# Antibody Fv variants against the SRCR domain of mouse SSC5D

The target is an SRCR domain of mouse SSC5D, a soluble scavenger receptor cysteine-rich domain-containing protein.

Target sequence: VRLADGPNRCAGRLEVWHAGLWGTVCDDSWDIRDATVACWELGCGKVRPRVGKTHYGPGTGPIWLDDMGCKGSEMSLSDCPSGAWGKHNCDHEEDVVLTCT

Starting Fv, with VH and VL each numbered sequentially: VH: QVQLVQSGAEVKKPGASVKVSCKAFGYTFRLKQIHWVRQAPGQGLEWVGWISPRSGRTRYAQKFQGRVTMTRDTSISTAYMELSRLRSDDTAVYYCARMSFGIEKPFDSWGQGTMVTVSS VL: DIQMTQSPSSVSASVGDRVTIACQASQYIIYVLNWYQQRPGKAPQLLIYAADILESGVPSRFSGSGSGTDFTLTINSLQPEDFATYYCQQYDNKTATFGGGTKLEIK

Predicted structure:
């Protein structure tokens, strides 16, 4: 995973590597448990809340993940329950933005 | 600019069903969950459940499981909540509310409320 | 499931007073506590999100604090329009839970 287009490697639009492409994650059911796993996988500490108008722009690749259901203890996002890779009903206005400490 | 406009008050008898609508304005309807929250007279807020307008997926509070159905029609930016087998203690104002993006999940816009009265 | 307990259930205060309202979660939560104001006969309105961040347009006399299980809403120098009911709310595991509410009445 990576955080793209942010001020540092621990803040930005969440992207995941799959099938040779970086893609985004849909925010439809994204929650604190999912975010915790992402921050830990990145080595970026704890989740921070998004303040105000912080947005890092839409992604341009595929939307890889939707319906994330992490318990919060997983070592990576790919270990969490989710929809099938590339299966979604989203657009890039719904791309997950993440800020870690 | 964001506005949620709900259908008018309803008076129902016990055992009937009610369907409340919530029409969204000023944003892209499919992008944000619509939650339903009720408030009996003189009481606090009680969460009923949510629907994702994009996917149609729902989650209901356990108390309402089996009696509530949430639906939507994205072509008219409208969410619906139907509550069946009504009882007198279902008398309440029913609100729809939009959930914001992010991990904080606040309800950043609320409908005006729909009074549902259940009486014999 | 996370339960939210608000205290006090009601408080009487005068214009200009400082009031503090408490909300306690049954489990540890991180930054996902929100506060709402509901004036009589009106829908609730978002006041504070992420425990301590004011929603746009909310006067600076409102503030939030806390973490883990213990959260507070503080109103400095009460104004006539602040007499309302206040609710805390959390979201975890795809469900939302509200506190029981605190009614702030004019003394």

All structures and outcomes here are computed predictions, and none comes from an experiment.

1. The first mutation is VH L31Y in CDR-H1, where the leucine rests against target E93 and E94. Predicted binding is unchanged, and the starting Fv remains the parent sequence. The tyrosine keeps both contacts and adds packing and a hydrogen bond with target D91, to no evident benefit.

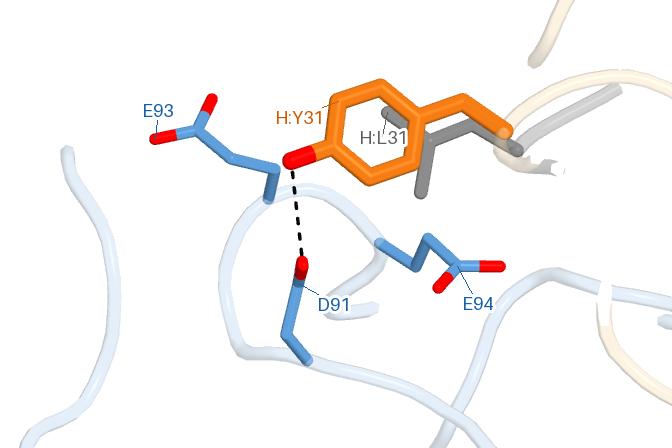
VH L31Y, with the old side chain in gray, the new one in orange, and target D91, E93 and E94 in blue. Throughout, dashed lines are the polar contacts of just the one model drawn; a bond that most other predictions lack is treated as absent in the text.

2. This variant pairs VH R30K with VH E104Q. The CDR-H1 arginine forms salt bridges with target D91 and E94, while the CDR-H3 glutamate meets target P49 and hydrogen-bonds to the R50 backbone. Predicted binding stays about level, and neither mutation is kept. The lysine finds no steady partner and the glutamine only grazes P49, so the contacts do not explain the tolerance.

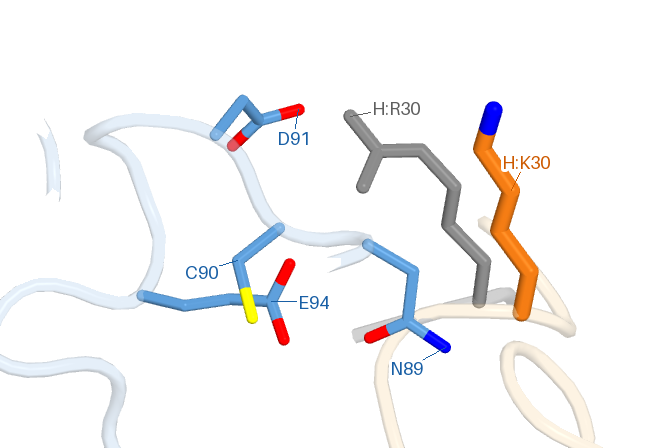
VH R30K beside target N89, C90, D91 and E94.

3. Next come VH Q33L, whose CDR-H1 glutamine hardly reaches target D28, and VL Y31F, whose CDR-L1 tyrosine lies on target P49. The variant is a better predicted binder and becomes the parent sequence. The leucine packs against target D28 and S29, and the phenylalanine against I32, V47, R48 and P49. Losing the hydroxyl may let the ring settle into this largely nonpolar patch, though either mutation could supply the gain.

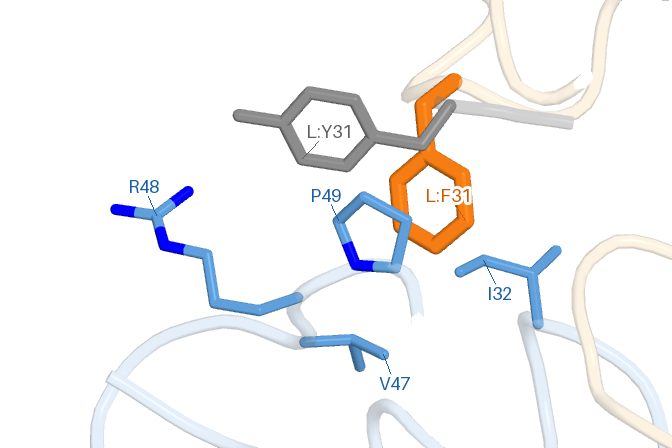
VL Y31F with target I32, V47, R48 and P49.

4. VH L31Y returns in the new background, where the leucine contacts only target E94. Predicted binding is improved, and the tyrosine is carried forward. It again hydrogen-bonds to target D91 and lies across D91, E93 and E94. The leucine has lost its E93 contact in this background, which may leave the tyrosine more to add than in variant 1.

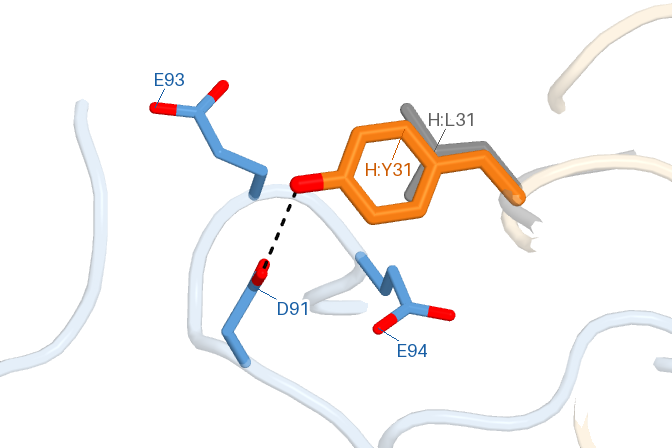
VH L31Y against target D91, E93 and E94.

5. VH R30S replaces the arginine that pairs with target D91 and E94 and now also hydrogen-bonds to the N89 backbone. This is a much poorer predicted binder, so the arginine stays. Serine only brushes target D28 and E94. Since lysine is tolerated in variant 2 without steady salt bridges, positive charge near this acidic patch may matter more than exact geometry, although the backgrounds differ.

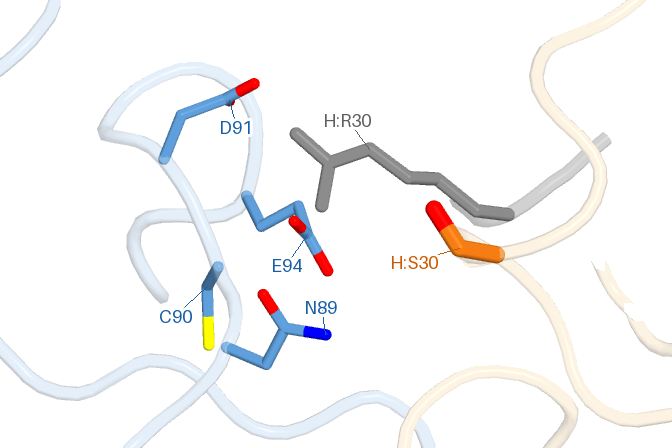
VH R30S near target N89, C90, D91 and E94.

6. VH F101D and VH I103V in CDR-H3 come with VL I30D in CDR-L1. VH F101 scarcely meets target E94, VH I103 sits against target W30, A35 and V47, and VL I30 touches target I32. Predicted binding improves, and all three enter the parent sequence. The valine packs against target D31, I32 and V47, while VH D101 grazes target R50 and VL D30 grazes target I32. Removing a poorly buried phenylalanine may help, but no mutation is isolated here.

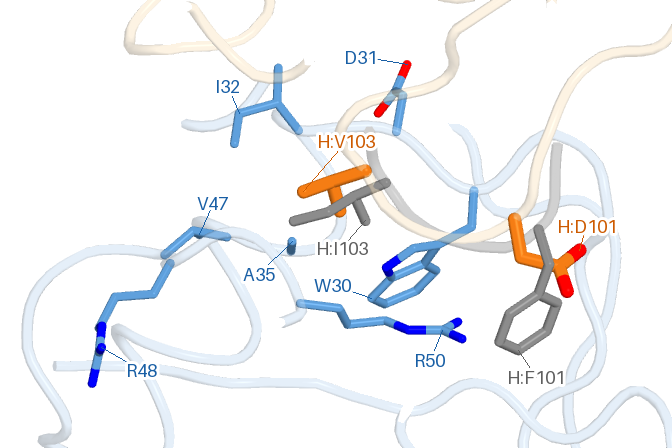
VH I103V and VH F101D among target W30, D31, I32, A35, V47, R48 and R50.

7. VH V103F enlarges the valine that contacts target D31, I32 and V47. There is no appreciable change in predicted binding, and valine is retained. The ring reaches target W30 and A35 but gives up V47. Nearby, VH E104 gains a salt bridge to target R50 and VH K105 loses a hydrogen bond to the target W30 backbone, so gains and losses plausibly cancel.

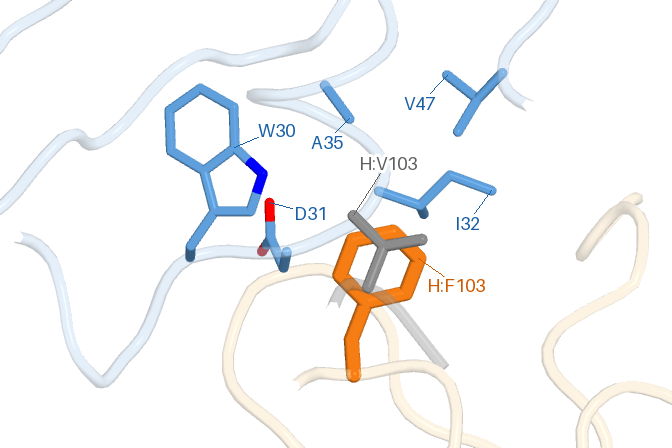
VH V103F with target W30, D31, I32, A35 and V47.

8. VH G102A changes a CDR-H3 glycine in light contact with target W30 and R50, and VL F31Y restores the hydroxyl to the ring on target I32, V47, R48 and P49. Predicted binding is reduced, and both are dropped. The alanine has no steady contact. The tyrosine hydrogen-bonds to the V47 backbone but packs only against P49. This suggests that the bond is a poor trade for broad packing, though the alanine may share the cost.

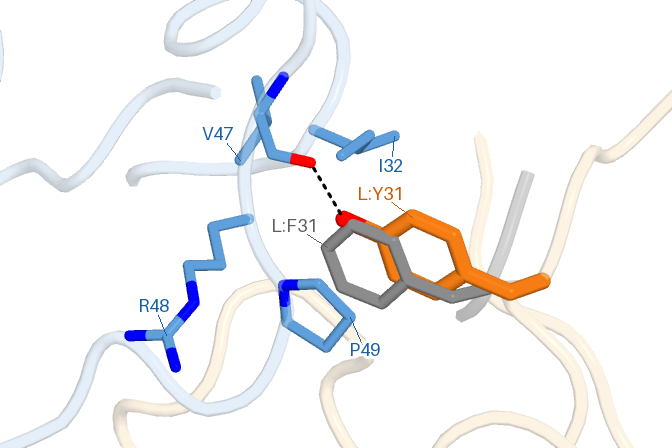
VL F31Y beside target I32, V47, R48 and P49.

9. In CDR-H2, VH R57E reverses the charge of an arginine that lies against target D67 and forms a salt bridge with it. The result is a poorer predicted binder, leaving the parent sequence as it is. The glutamate sits close to D67, probably turning attraction into repulsion. VH R30 also loses its salt bridge to target E94.

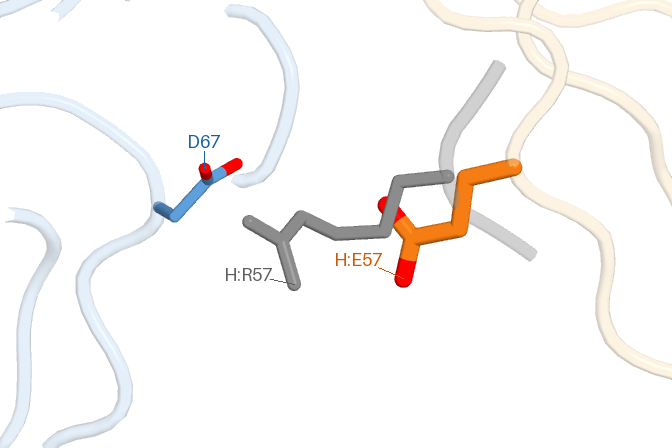
VH R57E and target D67.

10. VL F31V shrinks the side chain covering target I32, V47, R48 and P49. With it, VL N93Q lengthens a CDR-L3 residue that touches target R33 and hydrogen-bonds through its backbone to target D31. Predicted binding is reduced, and the pair is set aside. The glutamine preserves the asparagine's contacts, whereas the valine holds only P49, making lost aromatic packing the likelier cause.

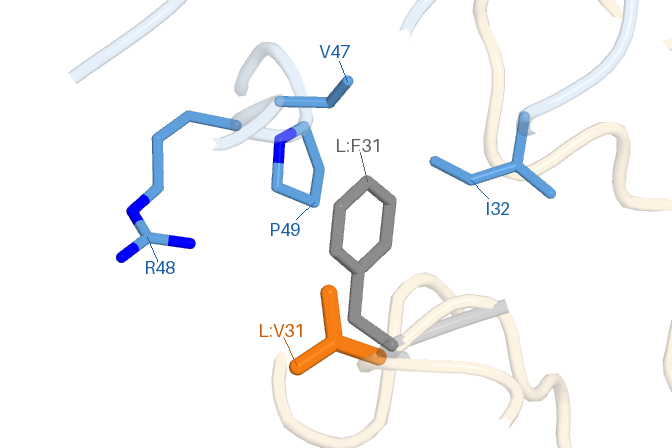
VL F31V with target I32, V47, R48 and P49.

11. VH D101L puts a hydrophobic side chain in place of the aspartate that just reaches target R50. Predicted binding is sharply reduced, so the aspartate remains. The leucine packs against target D27, and neighbouring CDR-H3 residues gain polar contacts, but VH L33 and VH W50 lose their packing with target S29. A nonpolar group may be ill suited to these charged surroundings and shift how the Fv sits.

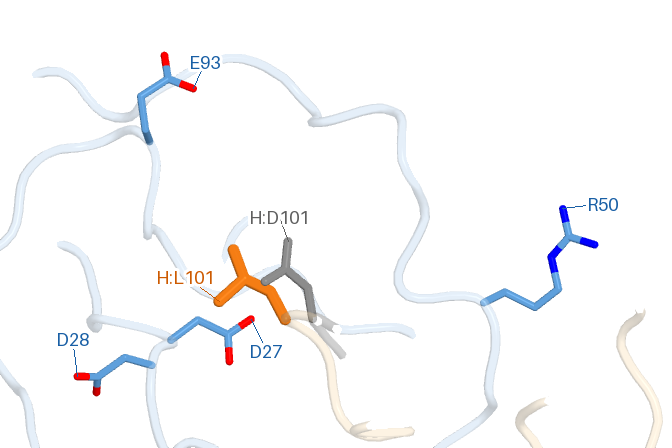
VH D101L among target D27, D28, R50 and E93.

12. The same aspartate beside target R50 changes in VH D101Q, together with VH D108Q at a CDR-H3 position without steady target contact. This variant is a comparable predicted binder and is not adopted. VH Q101 skims target E94, and VH Q108 still has no partner. Set against the leucine result, this suggests that polarity at VH 101 matters more than negative charge.

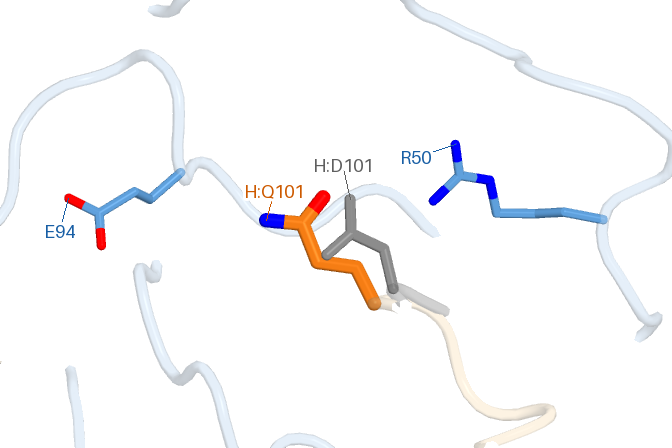
VH D101Q with target R50 and E94.

13. This variant combines VH S52D, VH E104D and VL K94F. The CDR-H2 serine hydrogen-bonds to target D28, and the glutamate lightly touches target P49 and R50. The CDR-L3 lysine forms salt bridges with target D27, D31 and D34 and hydrogen bonds to the S29 and M68 backbones. Predicted binding is greatly reduced, and none is kept. The Fv cannot be placed reliably, so its new contacts are unknown. Removing the lysine from its acidic site is a plausible cause, as is putting an aspartate beside target D28.

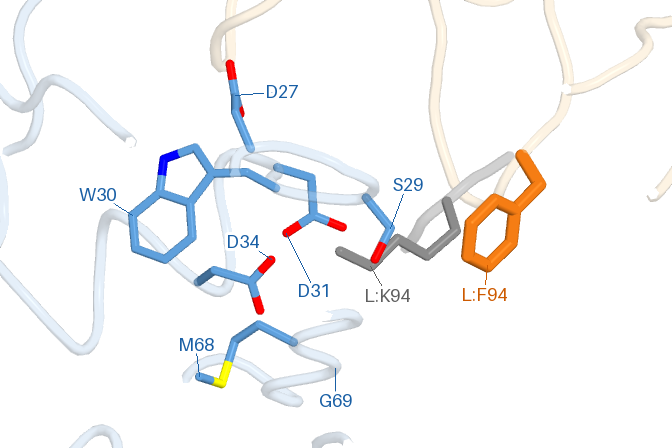
VL K94F with target D27, S29, D31, D34 and M68.

14. VH K105G removes a CDR-H3 lysine that lies on target W30 and hydrogen-bonds to the D28 and W30 backbones. VL N93Q accompanies it, at the asparagine contacting target D31 and R33. Together they give a better predicted binder, the new parent sequence. The glycine makes no steady contact, the glutamine keeps the existing ones, and VH D101 gains a salt bridge to target R50. Glycine may free the loop to form that pair, but its effect is not separated from the glutamine's.

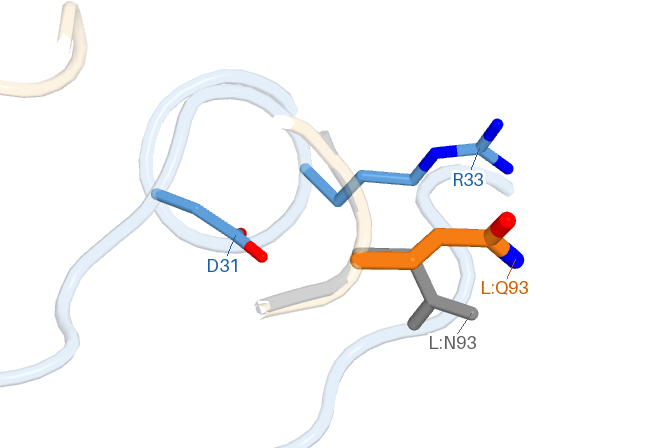
VL N93Q beside target D31 and R33.

15. VL F31A removes the ring from target I32, V47, R48 and P49, while VL K94L takes the positive charge away from target D27, D31 and D34. The variant is a far poorer predicted binder and is discarded. No dependable model of the complex emerges. Both losses probably contribute, in keeping with variants 10 and 13, although neither position is mutated alone.

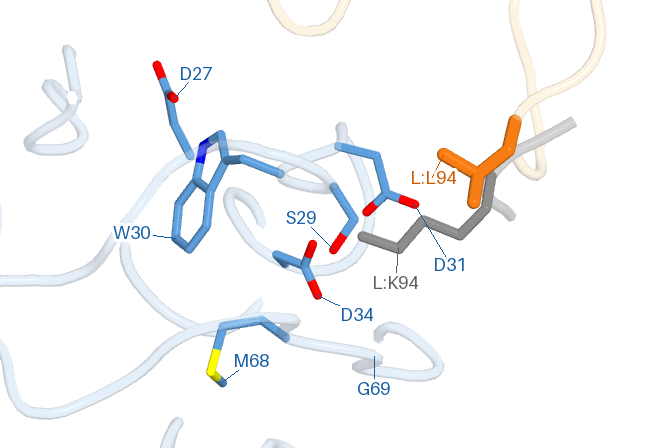
VL K94L with target D27, S29, D31, D34 and M68.

16. VH G102N adds a polar side chain where glycine makes only glancing contact with target W30. Predicted binding is essentially unchanged, and glycine stays. The asparagine hydrogen-bonds to the target R50 backbone, and VL I53 meets target V51. These gains may merely offset the cost of desolvating an amide or restricting the loop.

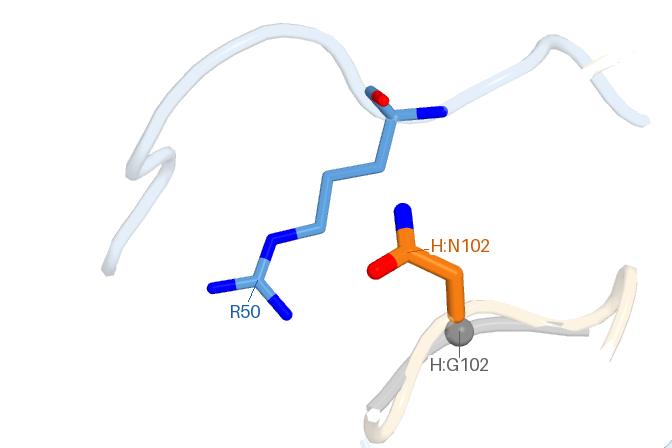
VH G102N next to target R50.

The best design is variant 14, a far better predicted binder than the start, with a confidently modelled interface. It carries VH L31Y, Q33L, F101D, I103V and K105G, and VL I30D, Y31F and N93Q.

Final sequence: VH: QVQLVQSGAEVKKPGASVKVSCKAFGYTFRYKLIHWVRQAPGQGLEWVGWISPRSGRTRYAQKFQGRVTMTRDTSISTAYMELSRLRSDDTAVYYCARMSDGVEGPFDSWGQGTMVTVSS VL: DIQMTQSPSSVSASVGDRVTIACQASQYIDFVLNWYQQRPGKAPQLLIYAADILESGVPSRFSGSGSGTDFTLTINSLQPEDFATYYCQQYDQKTATFGGGTKLEIK

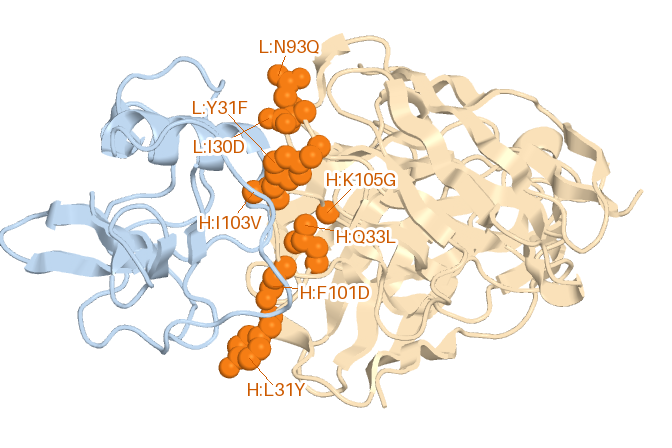
The final complex, with the target in pale blue, the Fv in pale orange and side chains that differ from the start as orange spheres.

Against this largely acidic site, the predictions favor well-placed positive charges: VH R30 at target D91 and E94, VH R57 at target D67, and probably VL K94 among target D27, D31 and D34. VH R54 also pairs with target D28, D66 and E94, though no variant tests it. The target's basic residues take acidic partners, with VH D101 at R50, VL D30 at K46 and VL D92 at R33.

For packing, the predictions favor phenylalanine at VL 31 over target I32, V47 and P49, and tyrosine at VH 31 beside target D91. Leucine at VH 33 fits against target D28 and S29, and VH 103 accepts valine or phenylalanine. CDR-H3 appears to prefer a polar residue at VH 101 and can do without a side chain at VH 105. The predictions argue against serine at VH 30, an acid at VH 57 and leucine at VH 101. Less directly, they disfavor a smaller or hydroxyl-bearing side chain at VL 31 and a hydrophobic one at VL 94.